The site on this PqqD family protein from Tolumonas mixes oily and charged chemistry. Leucine, isoleucine and phenylalanine side chains from its helices and strands lie close to aspartate, histidine and lysine. A binder, here an antibody Fv, has to cover the nonpolar surface without leaving the polar groups short of partners.

Target sequence: MFLVRNPDVPSTEMKGEHVVMDLVSGKYFSLQGTAGVIWQLLSSPHTEAELVTKLAQQYQLDEANCYHDTHPFLEQLLAKGLIVQRD

Starting heavy and light variable domains: VH: EVQLLESGGGLVQPGGSLRLSCAASGFQFDLWAMSWVRQAPGKGLEWVSAINAFGDEIYYADSVKGRFTISRDNSKNTLYLQMNSLRAEDTAVYYCARGPDPKSADFDLWGRGTLVTVSS VL: QSVLTQPPSVSAAPGQKVTISCSGSSSNIGSGYVSWYQQLPGTAPKLLIYDNNKRPSGIPDRFSGSKSGTSATLGITGLQTGDEADYYCGTWDSSLEAGVFGGGTKLTVL

This is the structural model for those sequences.
Amino acid sequence: MFLVRNPDVPSTEMKGEHVVMDLVSGKYFSLQGTAGVIWQLLSSPHTEAELVTKLAQQYQLDEANCYHDTHPFLEQLLAKGLIVQRD
Amino acid sequence: EVQLLESGGGLVQPGGSLRLSCAASGFQFDLWAMSWVRQAPGKGLEWVSAINAFGDEIYYADSVKGRFTISRDNSKNTLYLQMNSLRAEDTAVYYCARGPDPKSADFDLWGRGTLVTVSS
Amino acid sequence: QSVLTQPPSVSAAPGQKVTISCSGSSSNIGSGYVSWYQQLPGTAPKLLIYDNNKRPSGIPDRFSGSKSGTSATLGITGLQTGDEADYYCGTWDSSLEAGVFGGGTKLTVL
């Protein structure tokens, strides 16, 4: 199960942060820090396991702790339609 | 160490204002929803406000709507509560708490609290 | 007046079992997930149970939770003097669009 940005959601990067448009609400919001890194990685398909491994390596975190921080956020991105699942 | 630390409490007159801060460390703050929960001396817990990880989904208890503003600065790993038009009934210890979703009461990490006293 | 109703106090001897009830409505417990918190004197609340019946890491299995209809129950077995605390249930209320807590239950271990 791969996760990837919804291609219908526009975004742009400025000064290390991603400005993303929520097409449903019409609101813009900013992703920076770890959220920005997740958004950048999901410009291409990743499994959740691949994503967590890359984040744990980048931040020098235990993978279980990294999963704990990351999983609820990915569920929120899916619920907002900002990312999608692909087989 | 994973922790939350509130600050900015103190003594204020009715009608006054305070801004509380909550500094997060040891976890990826920008991925979490955050909430404020308060507890008046000798009383139970009262939920105050919540904000999602993105900063765009916000909820308030009816008792504070129009007077309190929750916000966050993910670049500083900090949650805020701007409290205006304070009343005696706002006297409480204010806790910040983290959760997976602004519409939940699953707060797995709490700060130690900061005391706000509104004297009349 | 709390949206969720808990008994104000319960008591039992060391080694015994207690249950603490939490009564709500269809807009909160009936449609949502219940959490339970322990608050030791002078400290912040600590999560004991989430998603009705799940324990966070580090919470012993003598703490248990359940939900039926619009009510939830916290069970504590093998009571210890260190369990003496206030206990709160919490959930989301969809009508109020707000988090809600019970009024708290003081557990005394005699």

Residues are numbered sequentially along each chain, not by an antibody scheme. All structures and binding effects here are computed, not measured, and may be mistaken. The starting design meets the target through its three heavy-chain CDR loops and is the initial running best.

## Candidate 1: heavy Pro100

Changing heavy proline 100 to leucine makes predicted affinity fall sharply. In the running best, this CDR-H3 proline rests against target Pro72. The leucine variant cannot be placed reliably on the target, so its contacts are unknown. Proline restricts the backbone, and losing that restraint may unsettle the loop.

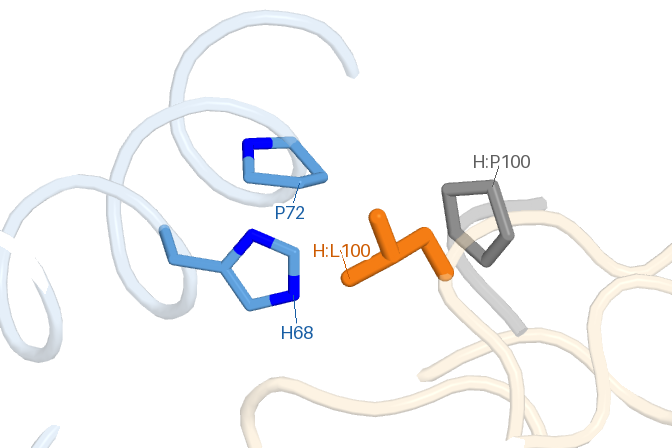
Heavy proline 100 to leucine beside target His68 and Pro72, with the old side chain gray, the new one orange and target residues blue. Only one of the repeated predictions is pictured each time, with dashes for its possible hydrogen bonds; the text follows the consensus of the predictions, so the two can differ.

## Candidate 2: heavy Leu31

Heavy leucine 31 to phenylalanine is predicted to be very harmful. The leucine, in CDR-H1, nestles among target Thr34, Ala35, Ile38, Asp69 and Phe73, a largely nonpolar patch of helix surface. No dependable binding mode emerges with phenylalanine. Its ring is just as oily, but may be too broad and rigid for the space.

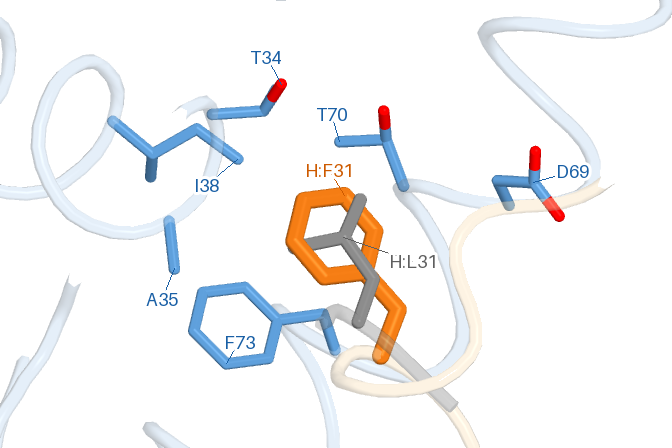
Heavy leucine 31 to phenylalanine among target Thr34, Ala35, Ile38, Asp69, Thr70 and Phe73.

## Candidate 3: heavy Leu31

With heavy leucine 31 changed to alanine, the design is far inferior by the score, and its position on the target is uncertain. A lone methyl group probably cannot reach target Ile38 and Phe73 as leucine does, leaving the patch poorly covered.

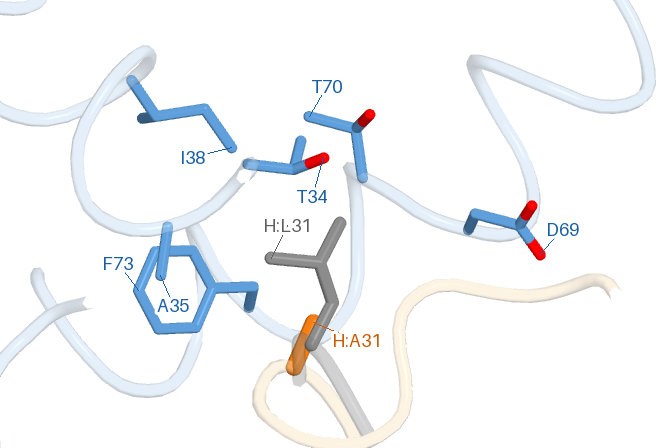
Heavy leucine 31 to alanine, shown with target Thr34, Ala35, Ile38, Asp69, Thr70 and Phe73.

## Candidate 4: heavy Leu31

Heavy leucine 31 to methionine brings a steep fall in predicted affinity, again without a trustworthy model of the complex. Methionine is nonpolar and close to leucine in size, but unbranched and more flexible. The patch therefore seems to select for shape as well as volume.

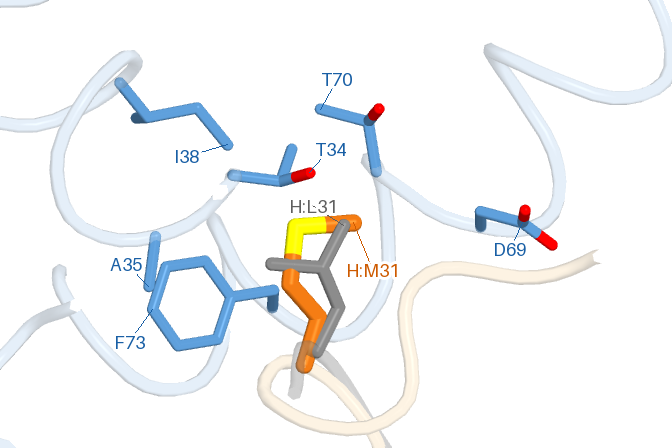
Heavy leucine 31 to methionine, with target Thr34, Ala35, Ile38, Asp69, Thr70 and Phe73 around it.

## Candidate 5: heavy Gln28, Asn52 and Arg98

Three heavy edits come together: glutamine 28 to arginine, asparagine 52 to threonine and arginine 98 to histidine. The combination is predicted to be strongly harmful. Heavy Gln28 hydrogen bonds to target Thr34, lies against Leu61 and Asp69, and bonds to Asp69 through a backbone hydrogen bond. Heavy Asn52 only grazes target Lys80, as heavy Arg98 does target His68 and Asp69. The variant has no reliable placement, and the loss cannot be assigned to any one edit.

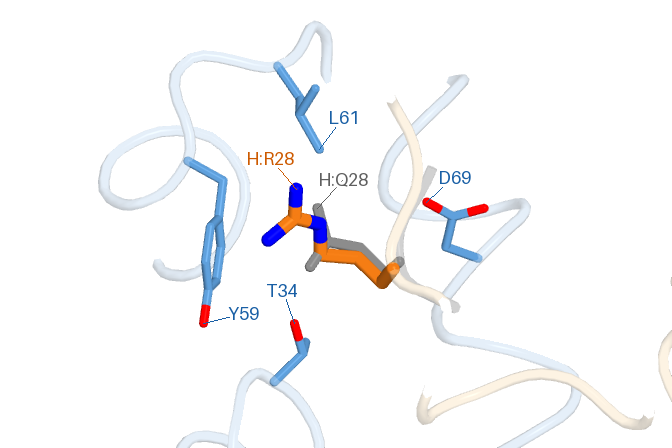
Heavy glutamine 28 to arginine near target Thr34, Tyr59, Leu61 and Asp69.

## Candidate 6: heavy Asp108

When heavy aspartate 108 changes to leucine, predicted affinity falls a long way. The aspartate, in CDR-H3, hydrogen bonds to target His68, which a leucine side chain cannot do. That missing bond is a plausible cause, though the new complex is too uncertain to exclude a change in loop shape.

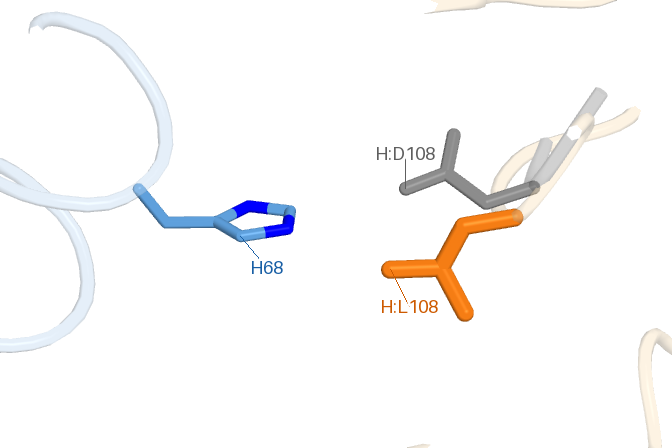
Heavy aspartate 108 to leucine next to target His68.

## Candidate 7: heavy Pro102

Changing heavy proline 102 to alanine makes predicted affinity rise. The proline, in CDR-H3, just brushes target Gln76, and the alanine makes no lasting contact. The contacts do not explain the gain, although a freer backbone might let the loop settle better. This candidate becomes the running best.

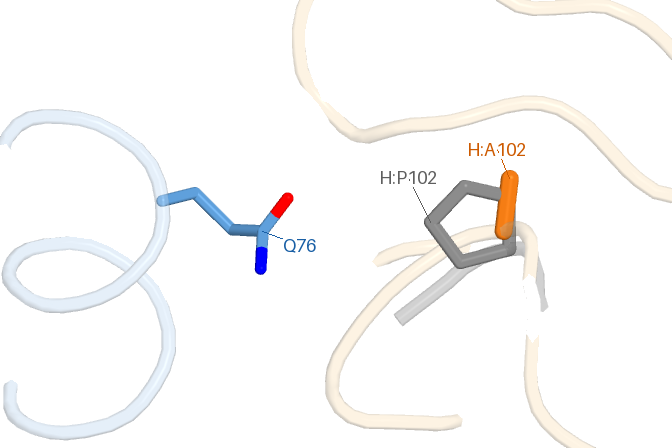
Heavy proline 102 to alanine near target Gln76.

## Candidate 8: heavy Leu31

Heavy leucine 31 to glycine leaves the design far inferior to the new running best by the score. Glycine has no side chain to lay against target Thr34, Ala35, Ile38 and Phe73, and the binding mode becomes doubtful. With larger, smaller and similarly sized replacements all faring badly, leucine appears to be a close fit.

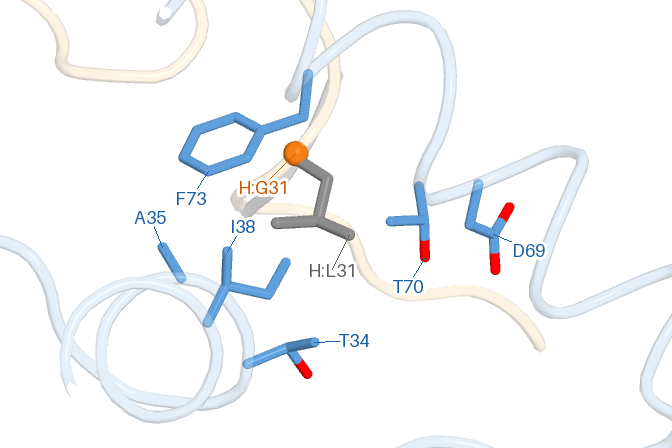
Heavy leucine 31 to glycine, overlaid on the earlier design's pose, with target Thr34, Ala35, Ile38, Asp69, Thr70 and Phe73.

## Candidate 9: heavy Gln28, Gly55 and Ala105

This candidate changes heavy glutamine 28 to phenylalanine, glycine 55 to alanine and alanine 105 to valine. Together the edits are predicted to be helpful. Heavy Phe28 gives up the hydrogen bond to target Thr34, but still touches Thr34, Leu61 and Asp69 and keeps the backbone bond to Asp69. It also reaches target Tyr59 and Cys66, nonpolar company that suits an aromatic ring.

Heavy positions 55, in CDR-H2, and 105, in CDR-H3, have no consistent target contact before or after. The ring is the most visible explanation, but it is not tested alone. All three edits pass into the running best.

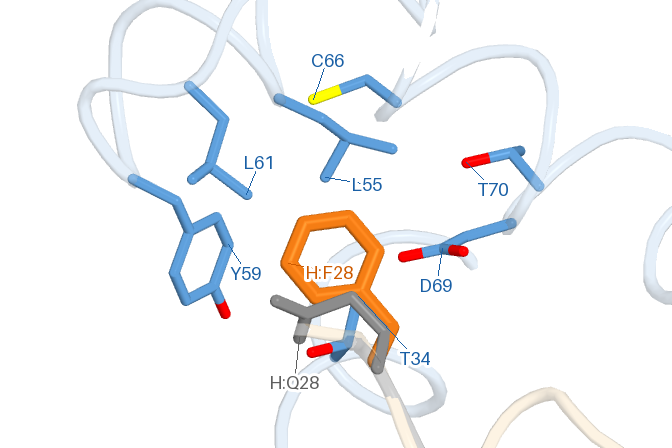
Heavy glutamine 28 to phenylalanine among target Thr34, Leu55, Tyr59, Leu61, Cys66, Asp69 and Thr70.

## Candidate 10: heavy Asp30, Leu31 and Asp56

Heavy aspartate 30 to tyrosine, leucine 31 to alanine and aspartate 56 to proline together send predicted affinity steeply down. In the running best, heavy Asp30 hydrogen bonds to the backbone of target Thr34 and Ala35, and heavy Leu31 fills its nonpolar patch. Heavy Asp56 forms a salt bridge with target Lys80, while sitting near the like charge of target Asp22. The variant yields no credible complex. Alanine 31 is very damaging alone in an earlier design, so little can be concluded about the other two edits.

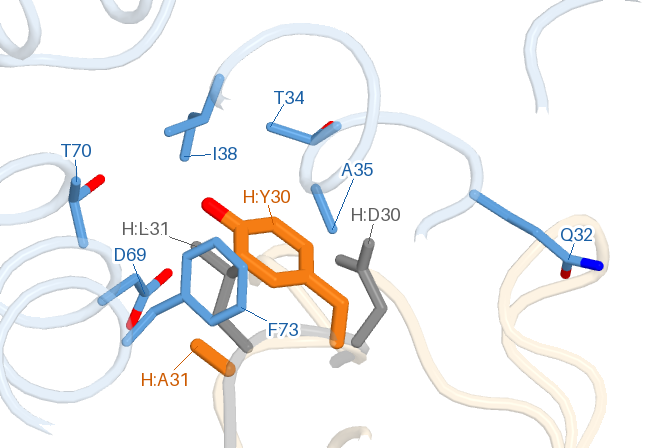
Heavy aspartate 30 to tyrosine and leucine 31 to alanine, with target Gln32, Thr34, Ala35, Ile38, Asp69, Thr70 and Phe73.

## Candidate 11: heavy Pro100

Heavy proline 100 to leucine, now made in the current running best, is predicted to be very harmful. This time contacts can be read: the leucine still meets target Pro72 and adds a backbone hydrogen bond with target Gln76. They do not account for the loss. Both tests fit the idea that proline matters for the loop's shape.

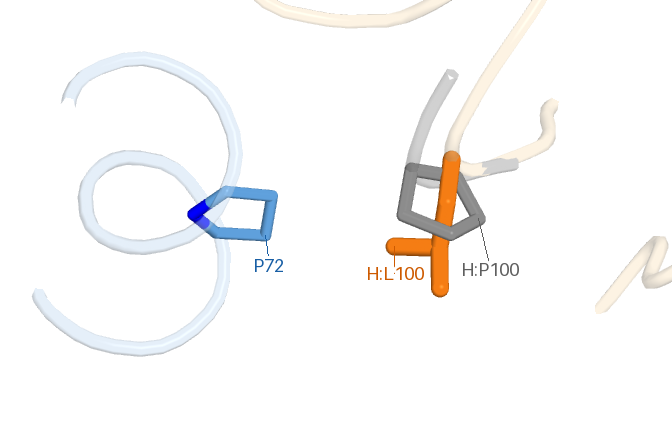
Heavy proline 100 to leucine beside target Pro72.

## Candidate 12: heavy Lys103

Changing heavy lysine 103 to glutamate leaves predicted affinity about level. Neither side chain holds a contact with the target, which probably explains why this CDR-H3 position tolerates a charge reversal. Elsewhere, heavy Glu57 gains a salt bridge to target Lys80, without a clear net benefit. The edit is not carried forward.

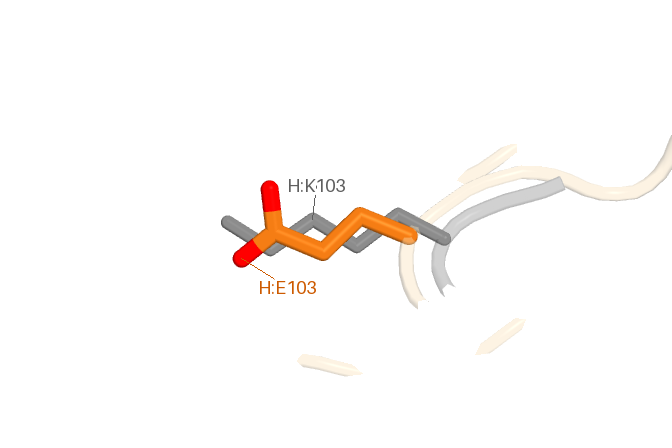
Heavy lysine 103 to glutamate, with no target residue near enough to draw.

## Candidate 13: heavy Phe54

The edit of heavy phenylalanine 54 to aspartate is far inferior by the score. This CDR-H2 ring sits against target Phe29, Leu31, Phe73, Gln76, Leu77 and Lys80, a mostly hydrophobic surface spanning strand and helix. Aspartate could in principle pair with the lysine, but no convincing placement is found. Trading a broad ring for a small charged group probably leaves that surface uncovered.

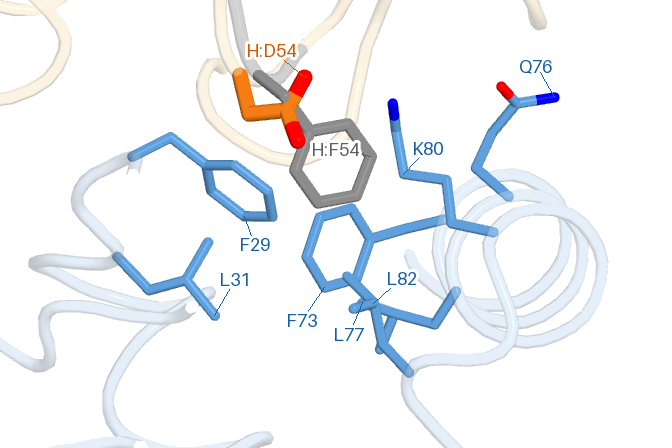
Heavy phenylalanine 54 to aspartate, overlaid on the earlier design's pose, with target Phe29, Leu31, Phe73, Gln76, Leu77, Lys80 and Leu82.

## Candidate 14: heavy Phe28, Asn52 and Arg98

Combining heavy phenylalanine 28 to tryptophan, asparagine 52 to leucine and arginine 98 to valine causes a large fall in predicted affinity. In the running best, heavy Phe28 lies by target Tyr59, Leu61 and Cys66, heavy Asn52 skims target Lys80, and heavy Arg98 now forms a salt bridge with target Asp69. Tryptophan may crowd its site, leucine offers lysine no polar partner, and valine cannot make a salt bridge. With the complex unresolved and no edit isolated, any of these could be responsible.

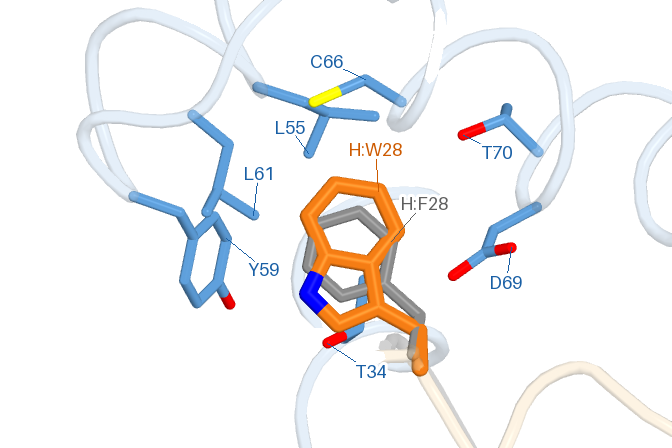
Heavy phenylalanine 28 to tryptophan among target Thr34, Leu55, Tyr59, Leu61, Cys66, Asp69 and Thr70.

## Candidate 15: heavy Asn52

With heavy asparagine 52 changed to aspartate, predicted affinity rises. A marginal contact between this CDR-H2 residue and target Lys80 becomes a salt bridge. Nearby, heavy Glu57 also pairs with that lysine, and heavy Asp56 comes to rest on target Phe29. Aspartate has nearly the shape of asparagine, so the added charge is the likely source of the gain. The edit joins the running best.

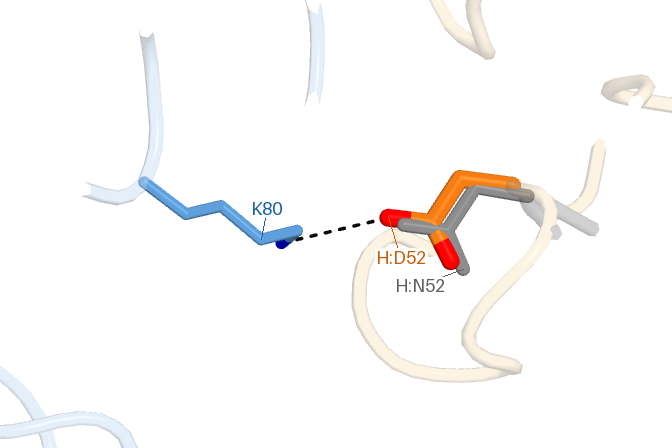
Heavy asparagine 52 to aspartate next to target Lys80.

## What the predictions favor

Candidate 15 is the best overall, far superior to the start by the score and with a confidently modelled interface. It carries heavy Phe28, Asp52, Ala55, Ala102 and Val105, with the light chain unchanged.

Final sequence: VH: EVQLLESGGGLVQPGGSLRLSCAASGFFFDLWAMSWVRQAPGKGLEWVSAIDAFADEIYYADSVKGRFTISRDNSKNTLYLQMNSLRAEDTAVYYCARGPDAKSVDFDLWGRGTLVTVSS VL: QSVLTQPPSVSAAPGQKVTISCSGSSSNIGSGYVSWYQQLPGTAPKLLIYDNNKRPSGIPDRFSGSKSGTSATLGITGLQTGDEADYYCGTWDSSLEAGVFGGGTKLTVL

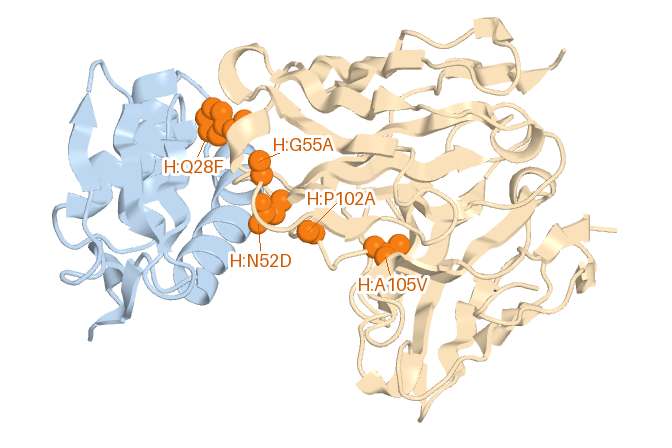
The whole final complex, with the target pale blue, the binder pale orange and side chains that differ from the start as orange spheres.

The predictions favor two hydrophobic anchors on either side of target Phe73: a leucine at heavy 31, reaching target Ala35 and Ile38, and an aromatic ring at heavy 54, reaching target Phe29, Leu31 and Leu77. Phenylalanine at heavy 28 appears to suit target Tyr59, Leu61 and Cys66, though the evidence comes from combined edits.

Around these, the models favor matched polar groups. Heavy Asp52, Asp56 and Glu57 surround target Lys80, with heavy Asp56 also pairing with target Lys27. Heavy Trp32 and Arg98 engage target Asp69, heavy Asp108 bonds to target His68, and heavy Asp30 bonds to the backbone of target Thr34 and Ala35. In CDR-H3, proline is preferred at heavy 100 and alanine at heavy 102.

The predictions argue against resizing or reshaping heavy Leu31, putting aspartate at heavy 54, and placing leucine at heavy 100 or 108. Added hydrophobicity or an extra contact is not enough by itself: each side chain seems to need the shape and polarity of the patch it faces.